Scientist: The target is an AraC family transcriptional regulator from Streptomyces: MPWPWLEQWVISERLEAACRLLTSPQHAGLPVSAVAARCGFTSPSHFTRRFRATYGVTPREWRRHRTGEASRAVPEDRP

The starting antibody Fv, numbered sequentially along each chain, is: VH: EVKLVESGGGLVKPGGSLKLSCAASGFTISKYVMSWVRQTPEKRLEWVATISKPGNFTYSLDSVKGRFTFFRDNARNTLYLQMSSLRSEDTAMYFCSRRTYHDDDNYWGQGTLVTVSS VL: DVLMTQTPLSLPVGLGDQASISCRSSQSLVDEQGDTVLEWYLQKPGQSPKLLIYKATNRASGVPDRFSGSGSGTDFTLKISRVEAEDLGVYYCFQYDGTTRTFGGGTKLEIK

This is the structural model for those sequences.
Amino acid sequence: MPWPWLEQWVISERLEAACRLLTSPQHAGLPVSAVAARCGFTSPSHFTRRFRATYGVTPREWRRHRTGEASRAVPEDRP
Amino acid sequence: EVKLVESGGGLVKPGGSLKLSCAASGFTISKYVMSWVRQTPEKRLEWVATISKPGNFTYSLDSVKGRFTFFRDNARNTLYLQMSSLRSEDTAMYFCSRRTYHDDDNYWGQGTLVTVSS
Amino acid sequence: DVLMTQTPLSLPVGLGDQASISCRSSQSLVDEQGDTVLEWYLQKPGQSPKLLIYKATNRASGVPDRFSGSGSGTDFTLKISRVEAEDLGVYYCFQYDGTTRTFGGGTKLEIK
């Protein structure tokens, strides 16, 4: 991509889609590498690194945290 | 120059409340995962929380869940830590940090002191 | 929770000596990519902690090459080949495996 800010925007959109896919009950059996591919990442390691840079945890840790926690409604109400 | 400045610390009685601020300059806070770390009088470091880049998820120390609320105000380029039901064991210097884990990008503020004492 | 055990608690050394600091975790710190989620920090007197080593072995920008990190799995070592006066302070190891983060208890490096 010729503009760095456009590349960052595309990566951000792909990561948001990955978050939804990782916690979807319909996709509970989908491995992290397949989530990466569906969201347009050609490298699972690049996906994991970018995901950790955005959310502070790996995609596997994200799925485990979100499916194991009872606090799903809390984050969106914060200022 | 990247700079983080914590404020809002002070002396408070057990059961009390305080709100800490972390003002960022030299970078846009919304582009980074941010963390709170505290240092006890015994010089032990304890990670307190990490707030995701969009600000919609927080990962925190179990002992502060339900008592501490973490949030960002991207318009003011500032993090906040609302503390309630404070205990003597919460006495510490509180730092905010820009932490890109797995990388050498790591910045800390100078800290703000919270003392919980009767 | 991952326990981080750091030894020694206090390390008196002479200037120019080698120093060695150990950190042990209660579980492996190798992530799913094969990388180690272990960092070393130095806190000099009156300052905030500064990153020295990331991913167990990589020196952070501006860190002198007399500092080296080694180990994998559960056993990690920070070495200082020739201690200088500016190296005094407290050293911490730190792990970020999963959603919790844990510091070691610290090692105070001091001149004897």
């Amino acid at each position: 991509m010729p503009w760095p800010w456009l590349e960052q925007w595309v990566i951000s959109e792909r990561l948001e889609a990955a978050c939804r896919l990782l916690t979807s009950p319909q996709h509970a059996g989908l491995p992290v590498s397949a989530v990466a591919a569906r969201c347009g990442f050609t490298s699972p390691s690049h996906f994991t690194r970018r995901f950790r840079a955005t959310y502070g945890v790996t995609p596997r840790e994200w799925r485990r945290h979100r499916t194991g926690e009872a606090s799903r409604a809390v984050p969106e109400d914060r200022p | 120059e990247v700079k983080l400045v914590e404020s809002g610390g002070g002396l408070v009685k057990p059961g009390g409340s305080l709100k800490l601020s972390c003002a960022a300059s030299g970078f846009t806070i919304s582009k980074y995962v941010m963390s709170w770390v505290r240092q006890t009088p015994e010089k032990r470091l304890e990670w307190v929380a990490t707030i995701s880049k969009p600000g919609n998820f927080t990962y925190s120390l179990d002992s502060v869940k339900g008592r501490f609320t973490f949030f960002r105000d991207n318009a003011r380029n500032t993090l906040y830590l609302q503390m309630s039901s404070l205990r003597s064991e919460d006495t510490a210097m509180y730092f905010c940090s820009r932490r890109t884990y797995h990388d050498d990008d790591n910045y800390w503020g100078q800290g703000t002191l919270v003392t919980v004492s009767s | 929770d991952v326990l981080m055990t750091q030894t020694p608690l206090s390390l008196p050394v002479g200037l120019g000596d080698q120093a060695s600091i150990s950190c042990r975790s209660s579980q492996s710190l190798v992530d799913e990519q094969g990388d180690t989620v272990l960092e070393w920090y130095l806190q000099k007197p009156g300052q905030s902690p500064k990153l020295l080593i990331y991913k167990a072995t990589n020196r952070a920008s501006g860190v002198p090459d007399r500092f080296s990190g080694s180990g994998s799995g559960t056993d990690f070592t920070l070495k200082i080949s020739r201690v200088e006066a500016e190296d005094l302070g407290v050293y911490y190891c730190f792990q970020y495996d999963g959603t919790t983060r844990t510091f070691g208890g610290g090692t105070k490096l001091e001149i004897k």

Colleague: All structures and binding effects here are computed, not measured.

Scientist: The first trial mutates heavy phenylalanine 57 to leucine and light arginine 101 to lysine. Is that a stronger binder?

Colleague: No, it is predicted weaker. Neither design has a reliable pose, so contacts cannot explain why. The start remains the parent, the best design so far.

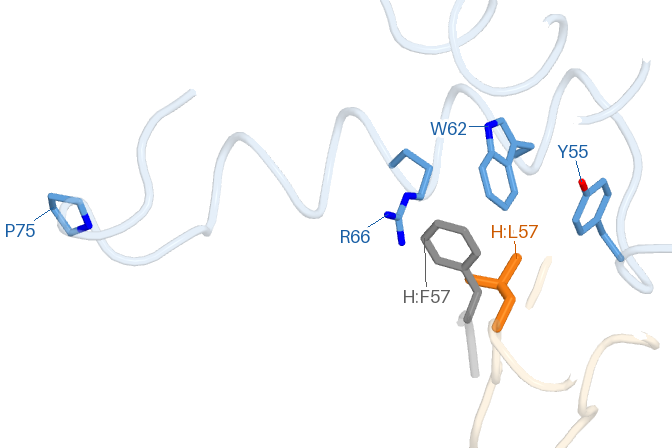
Heavy phenylalanine 57 to leucine, with the old side chain gray, the new orange, and target residues including Tyr55 and Trp62 blue. The close-ups each come from a single predicted structure, whose polar contacts are dashed; a bond that most other predictions lack is treated as absent in the text.

Scientist: Is light glycine 98 to threonine worth synthesizing for tighter binding?

Colleague: Likely so, by prediction, and it becomes the parent. A defined pose emerges, with light Thr98's backbone hydrogen-bonding to target Glu61. Replacing flexible glycine may steady CDR-L3.

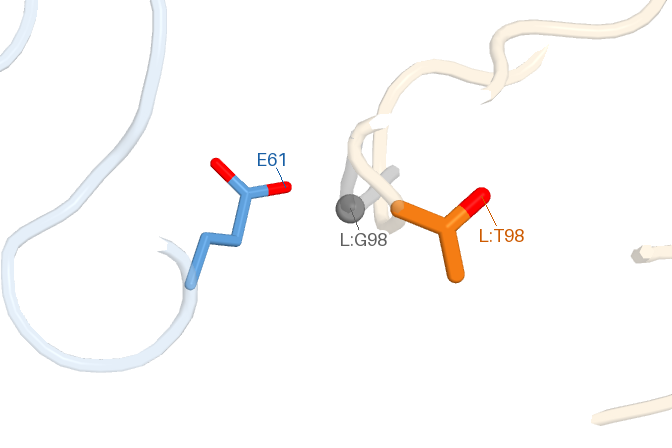
Light glycine 98 to threonine, beside target Glu61.

Scientist: Say we mutate light glutamate 32 to glycine. Gain, loss or no real change?

Colleague: A large predicted loss. This CDR-L1 glutamate hydrogen-bonds to target Thr58 and the Arg60 backbone, and forms a salt bridge with Arg60. With glycine the pose is uncertain, perhaps because packing disappears and the loop loosens.

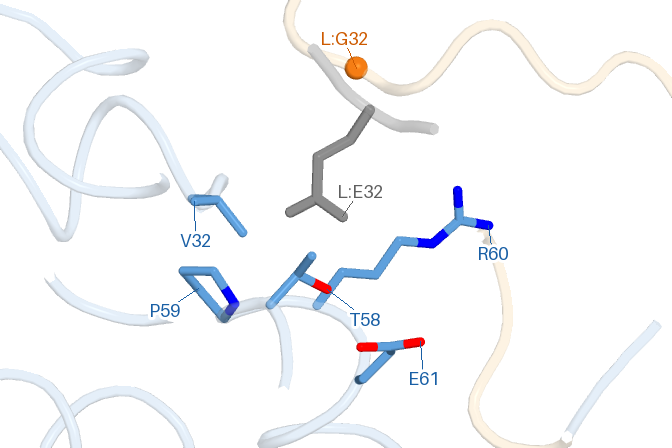
Light glutamate 32 to glycine, near target Thr58 and Arg60.

Scientist: Do heavy lysine 53 to alanine and light glutamine 33 to asparagine strengthen binding?

Colleague: Yes, in the model, and both carry forward. Heavy Ala53 keeps the backbone hydrogen bond to target Thr54, which heavy Pro54 now also touches. Light Asn33 trades a hydrogen bond to target Ser45 for packing there. Neither mutation can be credited alone.

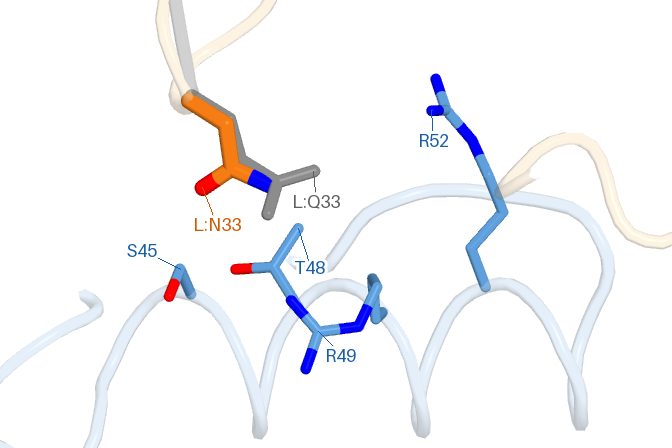
Light glutamine 33 to asparagine, near target Ser45 and Thr48.

Scientist: Is light aspartate 31 to glutamate worth making?

Colleague: No, it is expected to bind worse. The aspartate forms a salt bridge with target Arg52, while the mutant has no dependable pose. The charge is unchanged, so the extra length probably fits poorly.

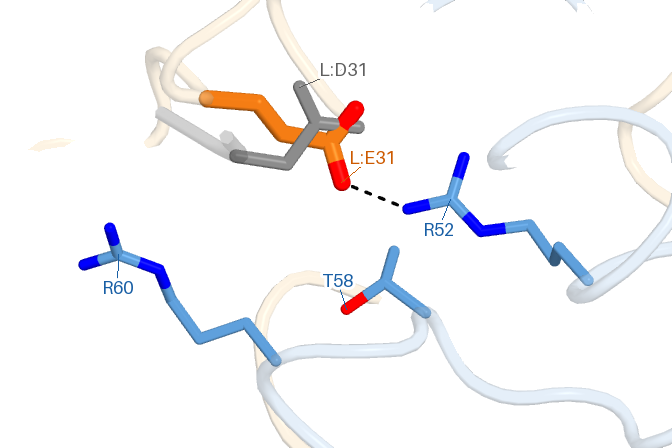
Light aspartate 31 to glutamate, near target Arg52.

Scientist: Take heavy histidine 102 to glutamate with light arginine 101 to phenylalanine. Gain or loss?

Colleague: No real predicted change, so the parent stays. Heavy Glu102 gains a salt bridge to target Arg49, while light Phe101 gives up one to Glu61 and a hydrogen bond to the Gly56 backbone. These may offset each other.

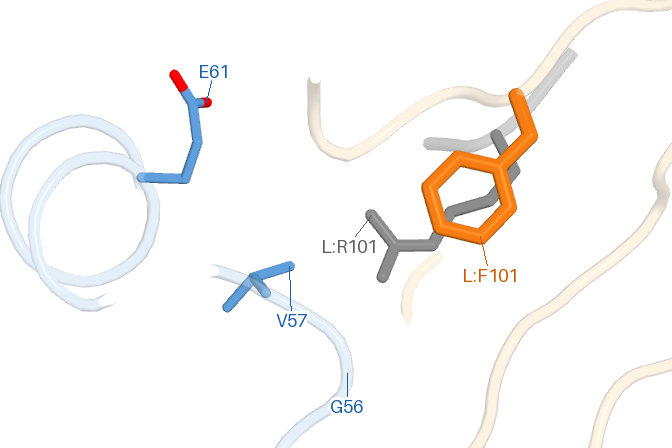
Light arginine 101 to phenylalanine, near target Gly56 and Glu61.

Scientist: Does heavy phenylalanine 57 to tyrosine beat the parent?

Colleague: Yes, it is predicted stronger and is kept. This CDR-H2 ring still rests against target Tyr55 and Trp62. The pose shifts, and both heavy Tyr57 and heavy Asn56 hydrogen-bond to target Glu16. The hydroxyl seems to add a polar anchor while preserving aromatic packing.

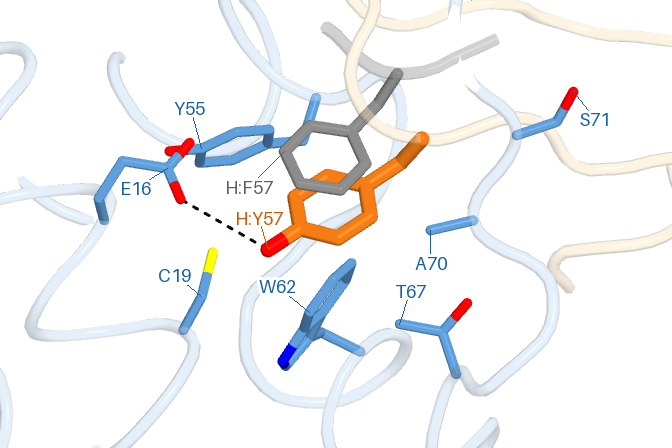
Heavy phenylalanine 57 to tyrosine, near target Glu16, Tyr55 and Trp62.

Scientist: Would you synthesize heavy alanine 53 to glutamine, threonine 58 to isoleucine and tyrosine 59 to aspartate together?

Colleague: No, predicted binding is far worse, with no trustworthy pose. In the parent, heavy Tyr59 hydrogen-bonds to the target's Tyr55 backbone and lies against Val57, Trp62 and His65. A short acid plausibly suits that largely nonpolar patch badly, but the other mutations may share the blame.

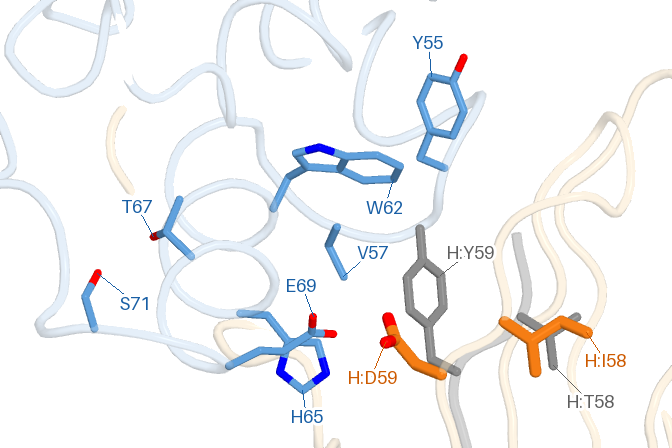
Heavy tyrosine 59 to aspartate and threonine 58 to isoleucine, near target Trp62, His65 and Ser71.

Scientist: Suppose we combine heavy histidine 102 to aspartate, light threonine 99 to leucine and light threonine 100 to proline. Which way does binding go?

Colleague: A predicted gain, giving a new parent. In a shifted pose, heavy Asp102 forms a salt bridge with target Arg52, and light Leu99 reaches Val57 as well as His65. Light Pro100 makes no lasting contact, though it might stiffen the loop. Their contributions aren't separated here.

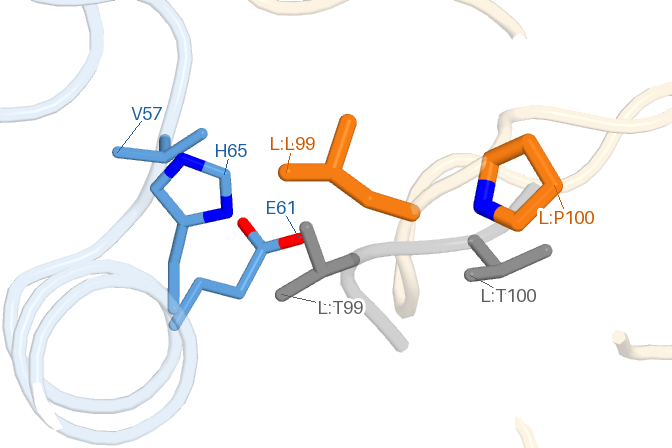
Light threonine 99 to leucine and threonine 100 to proline, near target Val57 and His65.

Scientist: Is light threonine 36 to isoleucine stronger?

Colleague: No, it is modelled as equivalent and isn't kept. Neither side chain consistently reaches the target.

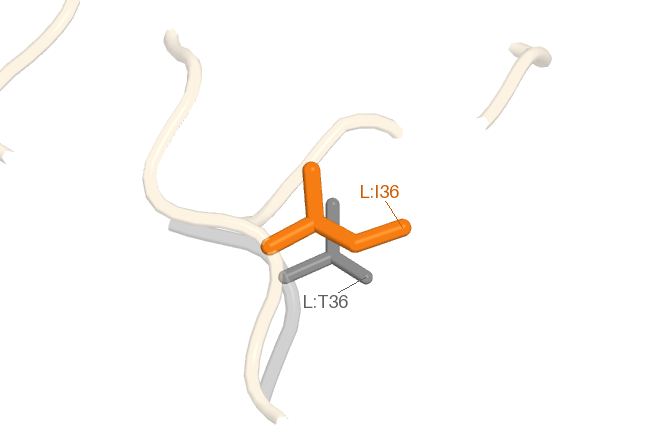
Light threonine 36 to isoleucine, with no target residue close enough to draw.

Scientist: Does light leucine 99 to alanine merit synthesis?

Colleague: No, it is predicted to bind far worse. The pose moves, and alanine makes a backbone hydrogen bond to target Glu61 but loses the packing against Val57 and His65. This single mutation suggests that leucine's nonpolar bulk matters.

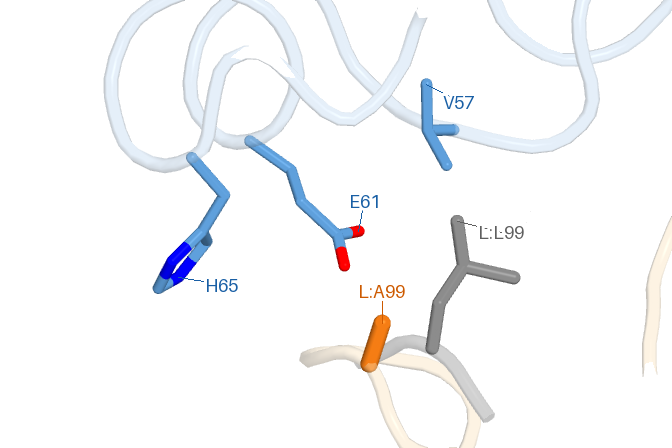
Light leucine 99 to alanine, near target Val57, Glu61 and His65.

Scientist: Gain or loss for light asparagine 33 to aspartate?

Colleague: No real computed change, and the parent stands. Aspartate stays against target Thr48 but leaves Ser45, apparently at little cost.

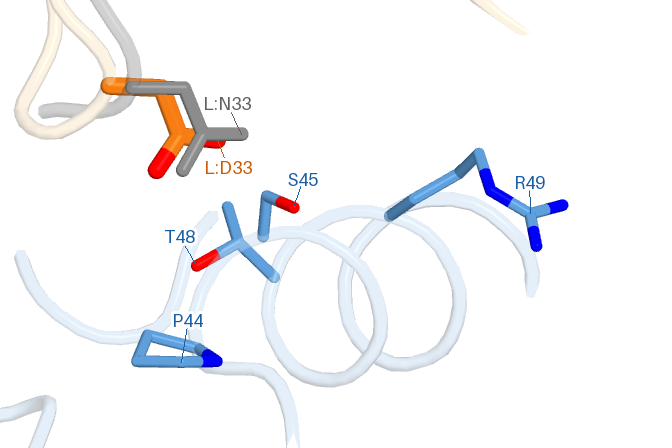
Light asparagine 33 to aspartate, near target Ser45 and Thr48.

Scientist: Is binding stronger with heavy proline 54 to leucine and light asparagine 33 to histidine?

Colleague: No, it is predicted weaker. Light His33 adds a hydrogen bond to target Thr48, but heavy Leu54 loses contact with Thr54. The links from heavy Asn56 to target Glu16 and light Asp31 to target Arg52 also go. Either mutation could be disturbing its neighbors.

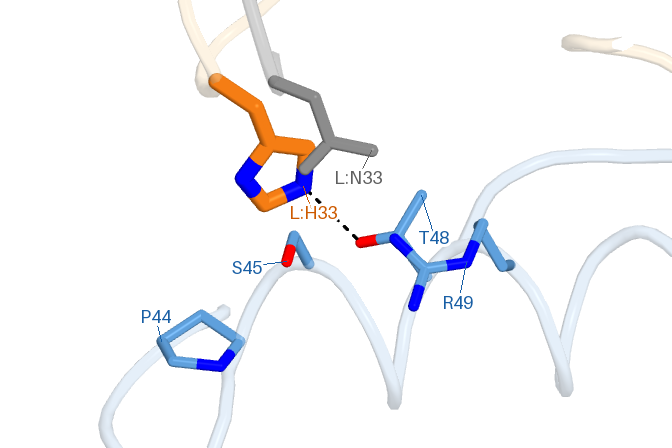
Light asparagine 33 to histidine, near target Pro44, Ser45 and Thr48.

Scientist: Is heavy aspartate 102 to asparagine with light threonine 98 to isoleucine worth making?

Colleague: Probably not; predicted binding looks unchanged, so neither is kept. Heavy Asn102 replaces the salt bridge to target Arg52 with packing and a hydrogen bond to the Arg49 backbone, so charge here seems optional. Light residue 98 only grazes the target either way.

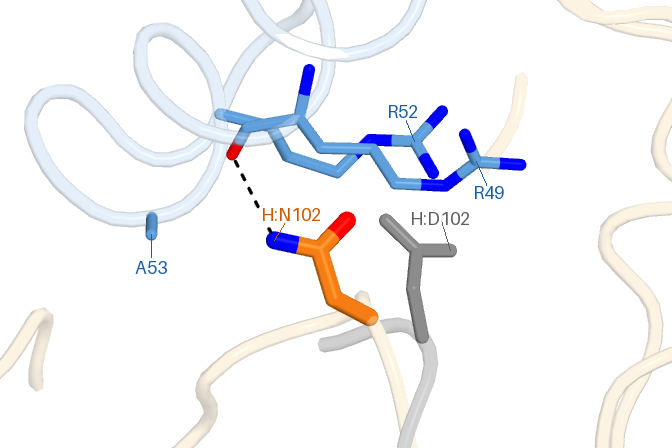
Heavy aspartate 102 to asparagine, near target Arg49 and Arg52.

Scientist: Say we introduce light valine 37 to serine and light arginine 101 to phenylalanine. Gain, loss or neither?

Colleague: A modelled gain, and both join the parent. Light Ser37 and the light Tyr96 backbone now hydrogen-bond to target Arg52, which loses its bridge to heavy Asp102. Light Phe101 again gives up arginine's polar contacts. Serine's hydroxyl is a tempting explanation, but no trial isolates it.

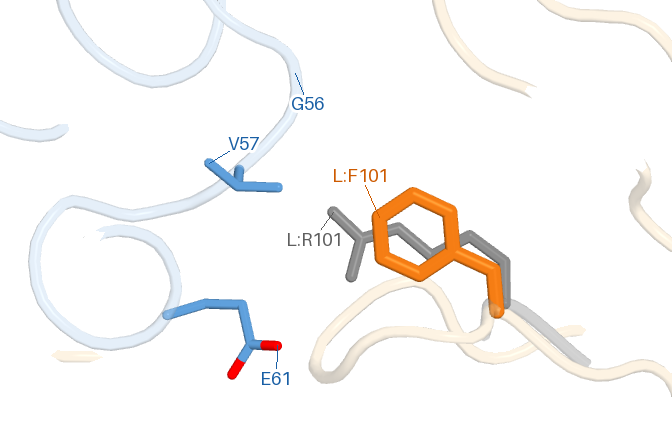
Light arginine 101 to phenylalanine, near target Gly56, Val57 and Glu61.

Scientist: Does light glutamate 32 to tyrosine bind more tightly?

Colleague: No, about equally in the prediction, so glutamate stays. Tyrosine leaves target Arg60 but rests against Pro44 and Thr48. Given the glycine result, this position seems to need a substantial side chain more than a charge.

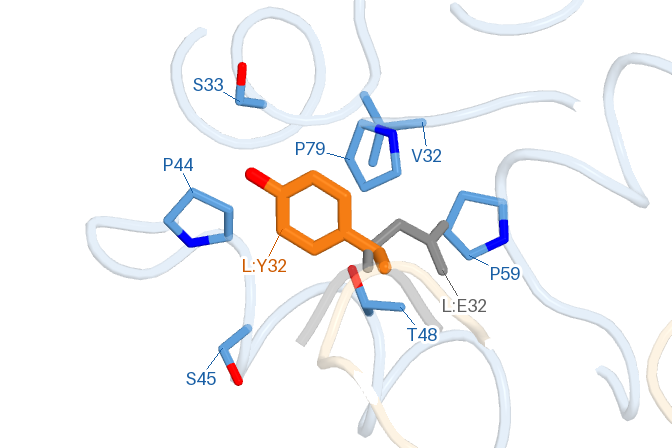
Light glutamate 32 to tyrosine, near target Pro44 and Thr48.

Scientist: Is light glutamate 32 to tyrosine worth synthesizing alongside heavy tyrosine 57 to glutamine?

Colleague: No, expect weaker binding. Heavy Gln57 keeps target Trp62 and hydrogen-bonds to Arg66, but loses Tyr55 and Glu16. Since the light mutation alone is neutral, losing the heavy tyrosine is the likelier cause.

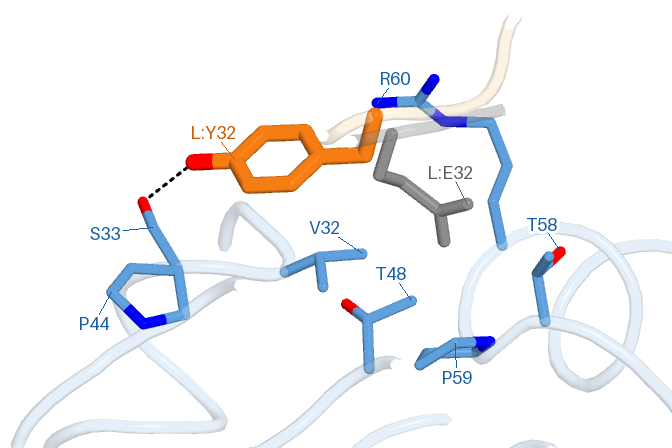
Light glutamate 32 to tyrosine, near target Ser33, Pro44, Thr48 and Arg60.

Scientist: And heavy asparagine 56 to aspartate with heavy tyrosine 101 to glutamate: gain or loss?

Colleague: A predicted loss. Heavy Glu101, in CDR-H3, gains a salt bridge to target Arg52, but heavy residues 56 and 57 both lose their hydrogen bonds to Glu16. The new aspartate may repel that glutamate, though either mutation could be responsible.

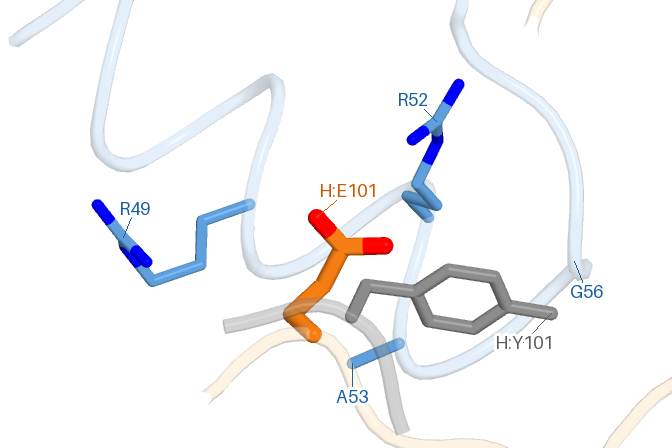
Heavy tyrosine 101 to glutamate, near target Arg49, Arg52 and Ala53.

Scientist: Which design is best overall?

Colleague: The parent that acquires light Ser37 and Phe101, with a confidently modelled interface and far better predicted binding than the start: VH: EVKLVESGGGLVKPGGSLKLSCAASGFTISKYVMSWVRQTPEKRLEWVATISAPGNYTYSLDSVKGRFTFFRDNARNTLYLQMSSLRSEDTAMYFCSRRTYDDDDNYWGQGTLVTVSS VL: DVLMTQTPLSLPVGLGDQASISCRSSQSLVDENGDTSLEWYLQKPGQSPKLLIYKATNRASGVPDRFSGSGSGTDFTLKISRVEAEDLGVYYCFQYDTLPFTFGGGTKLEIK

It also carries heavy Ala53, Tyr57 and Asp102, and light Asn33, Thr98, Leu99 and Pro100.

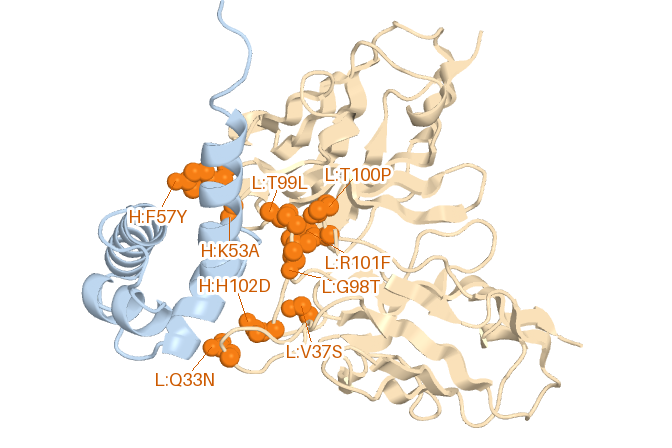
The final complex, with the target pale blue, the binder pale orange and mutated side chains as orange spheres.

Scientist: What does this target want from a binder?

Colleague: The predictions favor tyrosines at heavy 57 and 59 and leucine at light 99, covering target Tyr55, Val57, Trp62 and His65. Around that patch, they favor neutral hydrogen-bond donors at heavy 56 and 57 for target Glu16, and heavy Ala53 and Pro54 against target Thr54. Light Asp31 and Ser37 meet target Arg52, and light Asp97 pairs with target Arg60. Single mutations most directly support heavy Tyr57, light Leu99 and light Asp31.

They disfavor glycine at light 32 or 98, lengthening light 31 and shrinking light 99. Less certainly, they argue against acids at heavy 56, 59 or 101. An added salt bridge need not improve predicted binding when existing contacts are lost along the way.